The target is a SigE family RNA polymerase sigma factor from Actinomycetes.

Target sequence: MSHRDDDFVAYVDARGATLLRIARLLTAGDRHAAEDLVQTTLEKAYVAWPRIKRHDTQDAYVRSIMTRSAIDRTRRRQRRGEVLTDTVPESAHAPDGPEERDAVWSVLAALSARQRAVLVLRYYEDLSEAQIADALGCSPGTVKAHASRGVALMRELLADPSDLDATGPNR

Starting nanobody, numbered sequentially rather than by an antibody scheme: QLQLVESGGGLVQAGGSMRLSCAASRNVAGLVVGWHRQAPGKQRELVAKIFLGVTYYADSVKGRFTISRDNTKNTVYLQMNSLKVEDTAVYYCAALDLNPPRAYWGQGTQVTVSS

Co-folded model of the target and the binder:
Amino acid sequence: MSHRDDDFVAYVDARGATLLRIARLLTAGDRHAAEDLVQTTLEKAYVAWPRIKRHDTQDAYVRSIMTRSAIDRTRRRQRRGEVLTDTVPESAHAPDGPEERDAVWSVLAALSARQRAVLVLRYYEDLSEAQIADALGCSPGTVKAHASRGVALMRELLADPSDLDATGPNR
Amino acid sequence: QLQLVESGGGLVQAGGSMRLSCAASRNVAGLVVGWHRQAPGKQRELVAKIFLGVTYYADSVKGRFTISRDNTKNTVYLQMNSLKVEDTAVYYCAALDLNPPRAYWGQGTQVTVSS
């Protein structure tokens, strides 16, 4: 019944699919983690919603909540010893796709959570380094370093021609 | 669902330039988008792909072709310079959506390089 609850529901209806797409990129294709990330993001955004006074700042707040939550999720998992391998394992953490799609998700999984967040904000959301720094609560120099390292690693891993095989997807 | 429509193909002299466009029916920023080509009697081959601003090129086109994306237009381009007769093929735009995992293909555009 409240005016703010209706406004929040309308936002979720308009943006939910986009948030899930971003979350899947941020979690390197882990569907469960992506859904949990979206739910966590929306719960935090709902609590903060009375403080978001202008419609033109709603996306920025939700984006910041989601990207910071994704980074925090990875740190909590590292403290519990859930992600301790030198390389990203394919078995229990792999996406559920065919071999070709698994290769692309493996490229994203090789990035740190901060590198993934920077690249998604830069290339999916078209944010400037200053805007990314503001969203992540760090310096533009830190953003630049993560972008540079992330781009270099992705370029090396994406050069594998099996990522988008000429034989195409499974028919 | 995602629809891809290629345009910009045609006849060009060897040494010339051409730009192909792939118009998508929705935003493709989070997808792997690539150009493939198929010459008569040959298997389809990857030419170039782009994902989150990072590009890949087949050795046969490296230095001559450039893939790029304009998110405001939902369009991916292939700029082809220093064209050779061997570049003659039907060029297809392809996109791999990772959520859900699914590949989409355009109908293709003919590029013919005359000597």

Every structure and outcome here is computed, so treat each as a model's plausible guess rather than a measurement.

## Mutant 1: A29L and G53L

Together, A29L and G53L come out far behind the starting design in the prediction. Ala29 in the binder's CDR1 rests against the target's Tyr124, and Gly53 in CDR2 just grazes the target's Tyr123. With leucine at both, the model cannot place the nanobody reliably. At least one site probably lacks room, but the pair cannot tell us which.

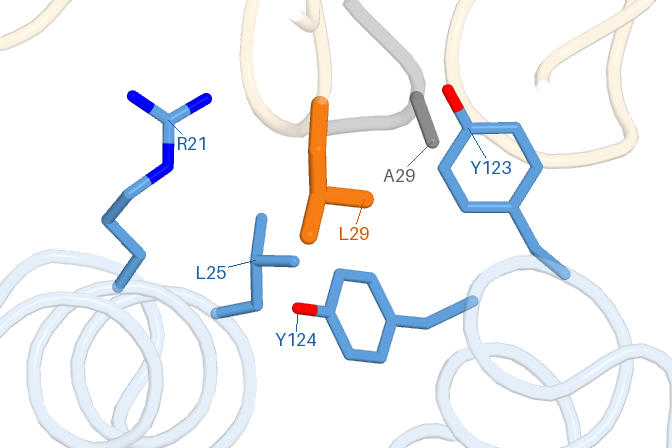
A29L near target Tyr123 and Tyr124, with the old side chain gray, the new one orange and target residues blue. Dashes in these pictures mark polar contacts in a single prediction; the description keeps to bonds found in a majority of the models.

## Mutant 2: Y56L

Y56L is more likely to bind than the start, by the model, and becomes the running best. The CDR2 tyrosine lies against the target's Ala159, while leucine keeps that contact and also meets its neighbor Leu158. A branched aliphatic side chain seems to fit this nonpolar helix end better than a flat ring.

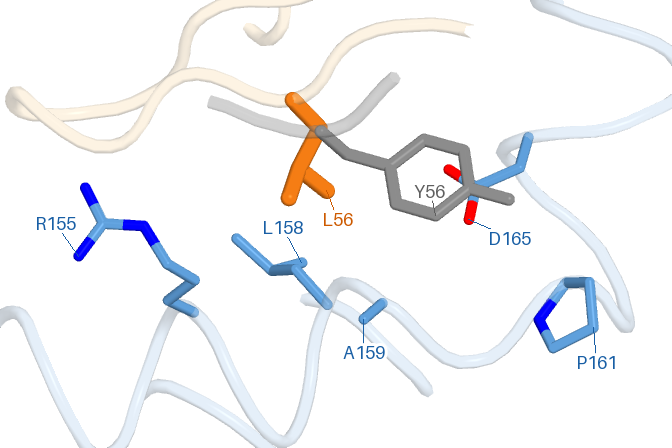
Y56L beside target Arg155, Leu158 and Ala159.

## Mutant 3: N27L and N99H

N27L with N99H comes out about level with the running best, and neither is kept. In the binder, Asn27 has no consistent partner, whereas Leu27 reaches the target's Tyr124. In CDR3, His99 retains asparagine's side-chain hydrogen bond to target Arg24, loses the backbone one, and adds contact with target Trp105. Gains and losses may simply cancel.

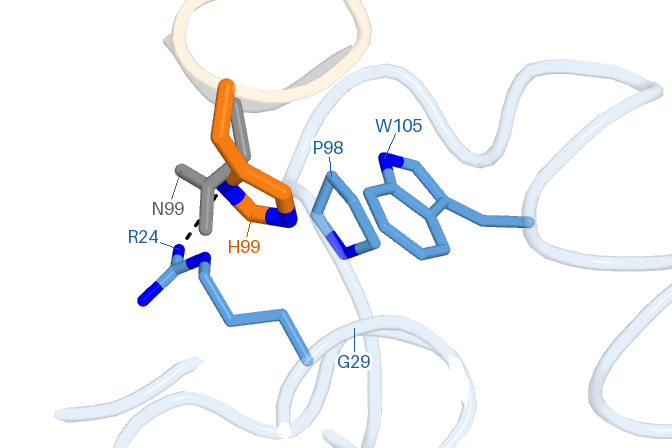
N99H with target Arg24 and Trp105.

## Mutant 4: G30W and L98N

The prediction puts G30W plus L98N behind the running best. The binder's Gly30 only brushes target Leu25 and Tyr124, while tryptophan presses against both and against target Trp105. In CDR3, Asn98 stays beside target Val104 and Trp105 but loses leucine's contact with target Arg101 and the backbone hydrogen bond to Trp105. The nanobody also shifts, and neither substitution can be blamed alone.

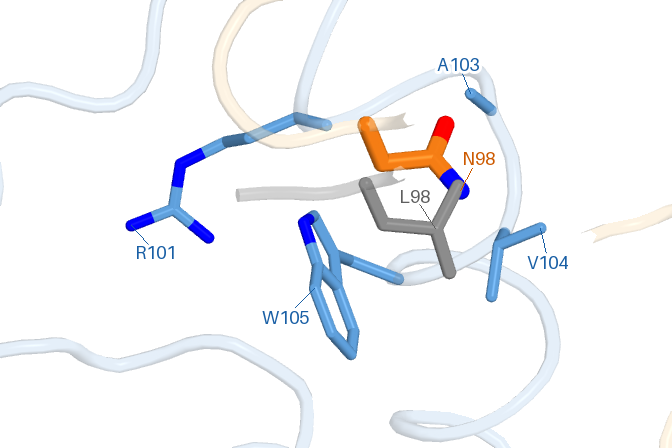
L98N among target Arg101, Val104 and Trp105.

## Mutant 5: A29L

On its own, A29L falls far behind the running best. Alanine's contact with target Tyr124 again gives way to a complex the model cannot settle. This substitution is therefore enough to account for the first mutant's result, and I infer that the binder's backbone passes too close to the tyrosine to admit a leucine.

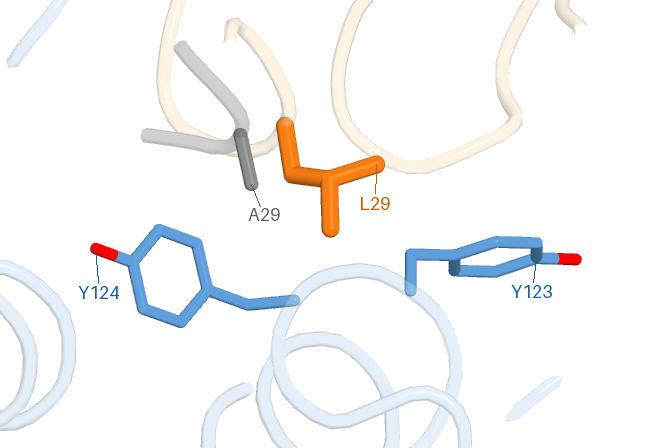
A29L next to target Tyr123 and Tyr124.

## Mutant 6: V54A and L98S

V54A and L98S come out ahead in the prediction and join Y56L in the running best. The binder's Ala54 still touches target Met154 and Arg155 but gives up valine's contacts with Val151 and Leu158. Its Ser98 touches only target Trp105, without leucine's backbone hydrogen bond.

The nanobody resettles, bringing its Asn27 onto target Tyr124 and its Val32 and His36 onto target Leu164. Smaller side chains may allow a better overall seating, though this pair does not show which one matters.

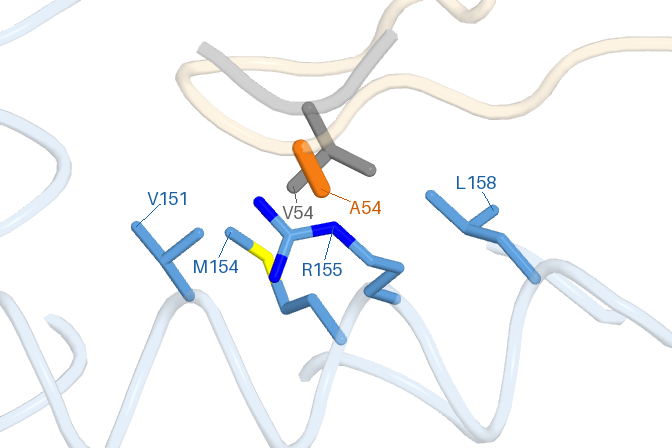
V54A facing target Val151, Met154, Arg155 and Leu158.

## Mutant 7: A29V

By the model, A29V is far less likely to bind than the running best. Valine still meets target Tyr124, but the binder's Asn27 loses that ring, and its Lys49 loses a hydrogen bond to the backbone of target Asp160. Even modest extra bulk here appears to push other contacts apart.

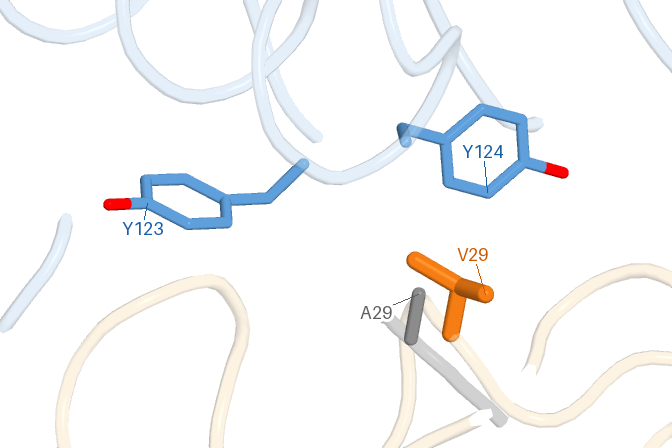
A29V alongside target Tyr123 and Tyr124.

## Mutant 8: G30V and L52W

Combining G30V with L52W leaves the design behind the running best. The binder's Val30 makes fuller contact with target Tyr124 than glycine does. Its Trp52 keeps leucine's target partners, Tyr123 and Met154, and adds Leu108, Leu119 and Val120. Yet the same Asn27 and Lys49 interactions disappear as with A29V, so the added hydrophobic contact may come at the expense of fit elsewhere.

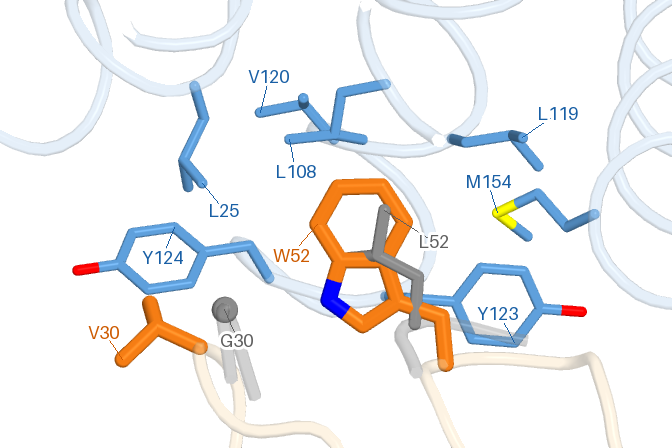
L52W and G30V with target Leu108, Leu119, Val120, Tyr123, Tyr124 and Met154.

## Mutant 9: A95Y and N99D

With A95Y and N99D, the design moves ahead in the prediction, and both enter the running best. In CDR3, Asn99 by now merely leans on target Arg24, whereas aspartate, similar in size but negatively charged, forms salt bridges with both Arg24 and Arg31. Binder position 95 hardly reaches target Leu164 as either alanine or tyrosine.

Elsewhere, the binder's Asn27 gains a hydrogen bond to the backbone of target Tyr124, and the framework lets go of target Gly168 and Pro169. Charge pairing is the likeliest explanation, though it is not tested alone.

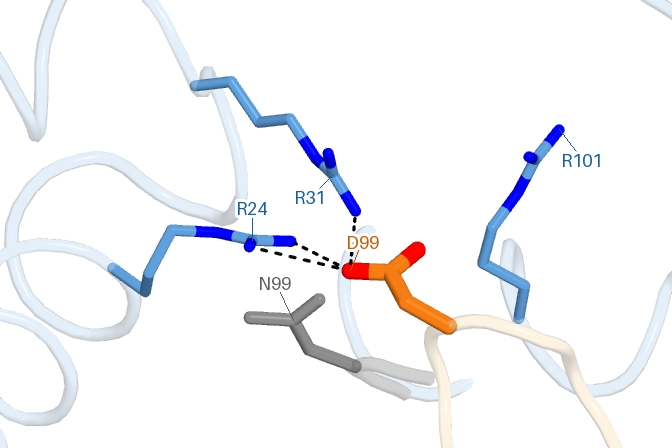
N99D near target Arg24, Arg31 and Arg101.

## Mutant 10: G53F and L96D

G53F with L96D lands far behind the running best. The binder's Gly53 skims target Tyr123, Val151, Met154 and Arg155, and its Leu96 lies against target Val104 and Asp163. The mutant has no trustworthy placement to inspect. Phenylalanine may be too large for the gap, or aspartate may be ill suited to a nonpolar neighbor and another acid.

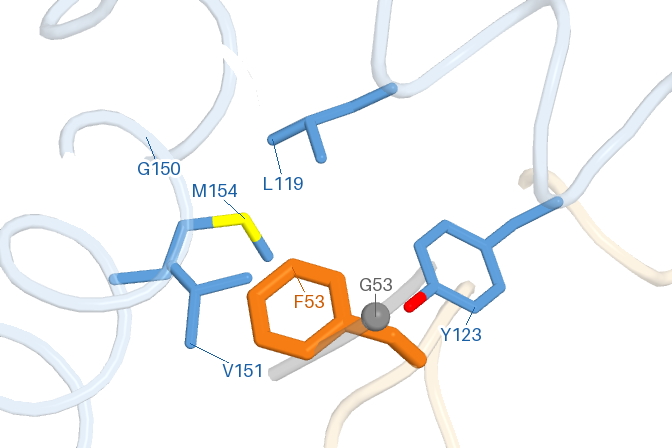
G53F amid target Tyr123, Val151 and Met154.

## Mutant 11: S98L

Restoring leucine through S98L makes binding far less likely, by the model, than for the running best. Leucine adds target Val104 to serine's contact with target Trp105. Over in CDR1, however, Arg26 comes off target Arg21, and Asn27 loses both its packing and its hydrogen bond with target Tyr124. This single substitution shows that serine matters in this background, perhaps by letting CDR1 sit close.

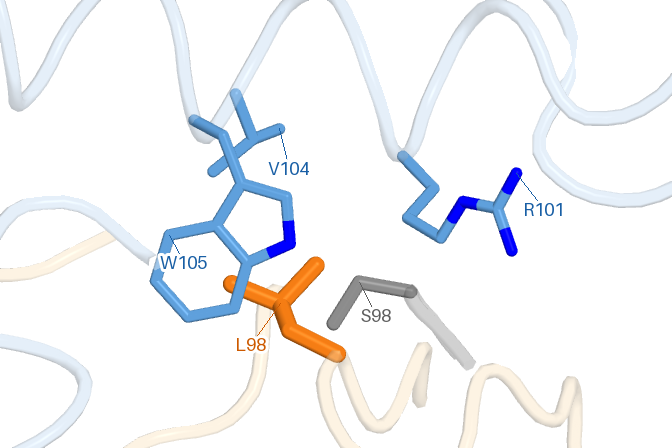
S98L beside target Arg101, Val104 and Trp105.

## Mutant 12: F51Y

F51Y trails the running best in the prediction. Phe51 of CDR2 nestles among target Val104, Leu108, Met154 and Leu158. Tyrosine keeps these and adds Val107, but its hydroxyl is presumably unwelcome in such nonpolar surroundings. The binder also loses contacts elsewhere, including the hydrogen bond from its Asn27.

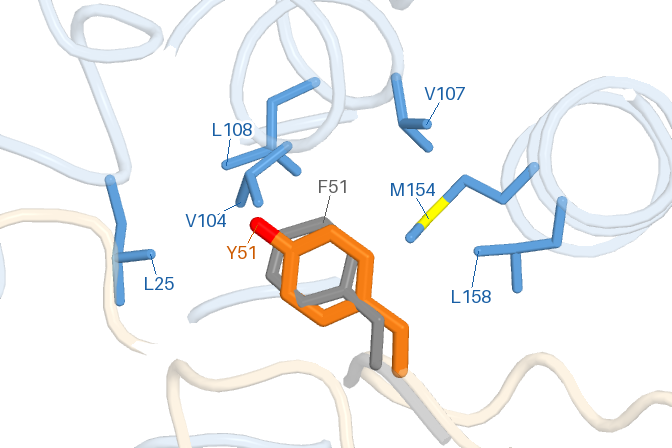
F51Y among target Val104, Val107, Leu108, Met154 and Leu158.

## Mutant 13: N27L and S98I

The model places N27L with S98I far behind the running best. The binder's Leu27 cannot make asparagine's hydrogen bond and scarcely reaches target Tyr124, while its Ile98, like serine, touches target Trp105. The nanobody moves, and its Lys49 loses a hydrogen bond to the backbone of target Leu158. The missing amide, the added bulk in CDR3, or both could be responsible.

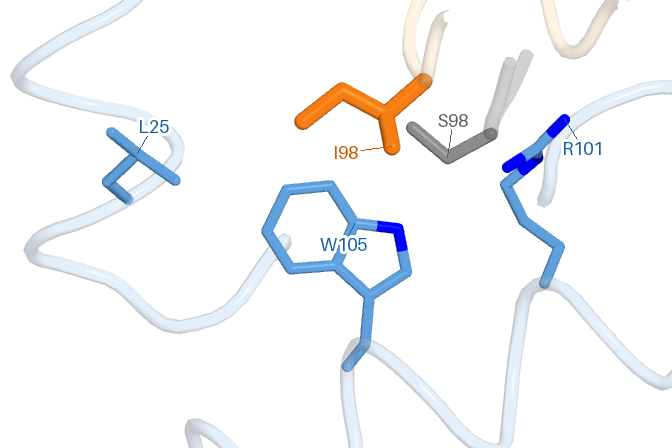
S98I with target Leu25, Arg101 and Trp105.

## Mutant 14: F51W

F51W comes out far behind the running best. Tryptophan touches the same hydrophobic target residues as tyrosine, but framework Arg69 and Asn71 lose their hydrogen bonds to the target backbone at Tyr123 and Tyr124, respectively. Taken with F51Y, this suggests a pocket sized for phenylalanine, where the larger replacement costs more.

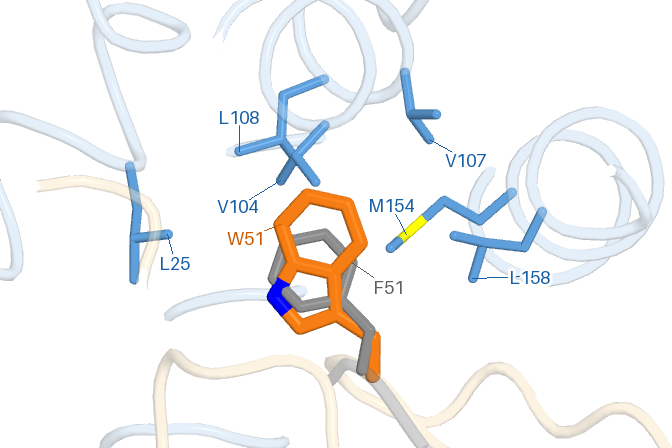
F51W surrounded by target Val104, Val107, Leu108, Met154 and Leu158.

## Mutant 15: A29G and S98L

A29G paired with S98L is far less likely to bind than the running best, by the model. The binder's Gly29 gives up most of alanine's contact with target Tyr124. Its Leu98 regains target Val104 and a backbone hydrogen bond to target Trp105, but the nanobody shifts and its Val32 and His36 leave target Leu164. Since S98L alone is already very costly, glycine's own effect remains uncertain.

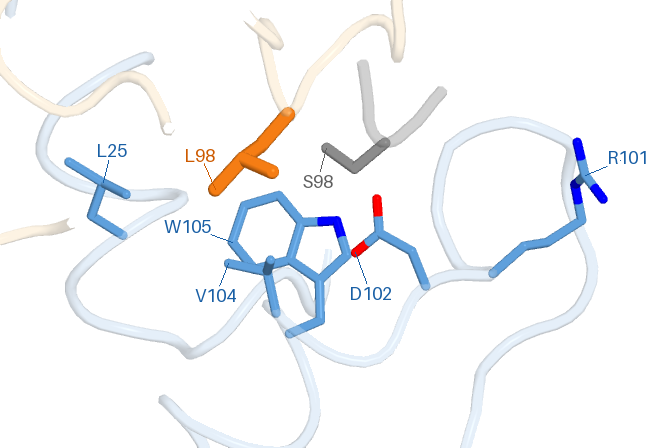
S98L near target Arg101, Val104 and Trp105.

## Mutant 16: R26Q and N27M

R26Q and N27M together drop far behind the running best in the prediction. The binder's Gln26 removes a positive charge close to target Arg21, but also loses arginine's packing there. Its Met27 touches target Tyr124 without asparagine's hydrogen bond. The nanobody repositions, losing contacts with target Leu164 and the Tyr123 backbone, so any relief of repulsion seems outweighed.

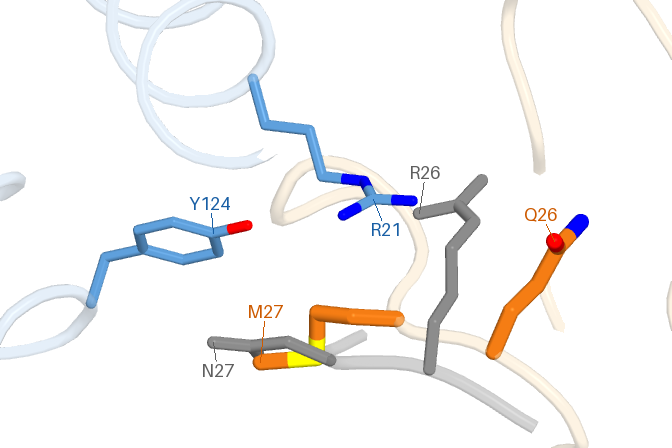
N27M and R26Q near target Arg21 and Tyr124, with the old binder laid onto the new pose.

## The overall best

Mutant 9, carrying V54A, Y56L, A95Y, L98S and N99D, is the best of the series. It comes out far ahead of the start, with a confidently predicted interface.

Final sequence: QLQLVESGGGLVQAGGSMRLSCAASRNVAGLVVGWHRQAPGKQRELVAKIFLGATLYADSVKGRFTISRDNTKNTVYLQMNSLKVEDTAVYYCAYLDSDPPRAYWGQGTQVTVSS

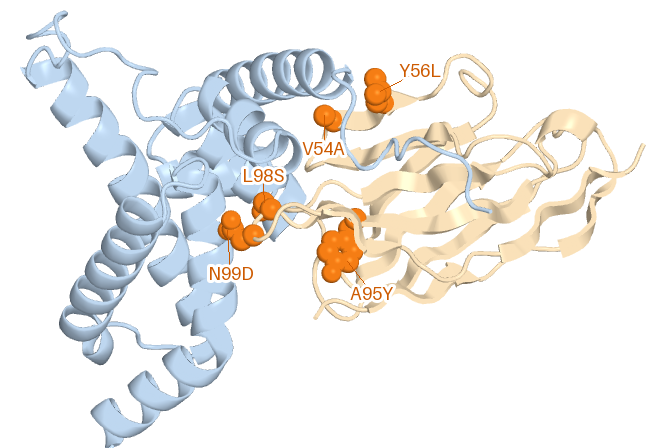
The whole final complex, with the target pale blue, the binder pale orange and side chains that differ from the start as orange spheres.

## What this target wants

The predictions favor a hydrophobic CDR2 of restrained size. Binder Phe51 fills the patch formed by target Val104, Leu108, Met154 and Leu158, supported by the binder's Leu52 and Ala54, with leucine preferred to tyrosine at 56.

Around target Tyr123 and Tyr124, they favor a close approach, with alanine at binder position 29 and hydrogen bonds to the target backbone from binder Asn27, Arg69 and Asn71. In CDR3, they favor a small serine at 98 beside target Trp105 and probably an acid at 99, facing target Arg24 and Arg31.

The clearest things to avoid in the binder are side chains larger than alanine at 29, larger aromatics at 51, and leucine at 98. Enlarging Gly30, Leu52 or Gly53, making position 96 acidic, or replacing a hydrogen-bonded Asn27 also looks unfavorable, though only from paired substitutions. Against this target, a bigger side chain often gains local contacts while the predicted fit of the whole nanobody suffers.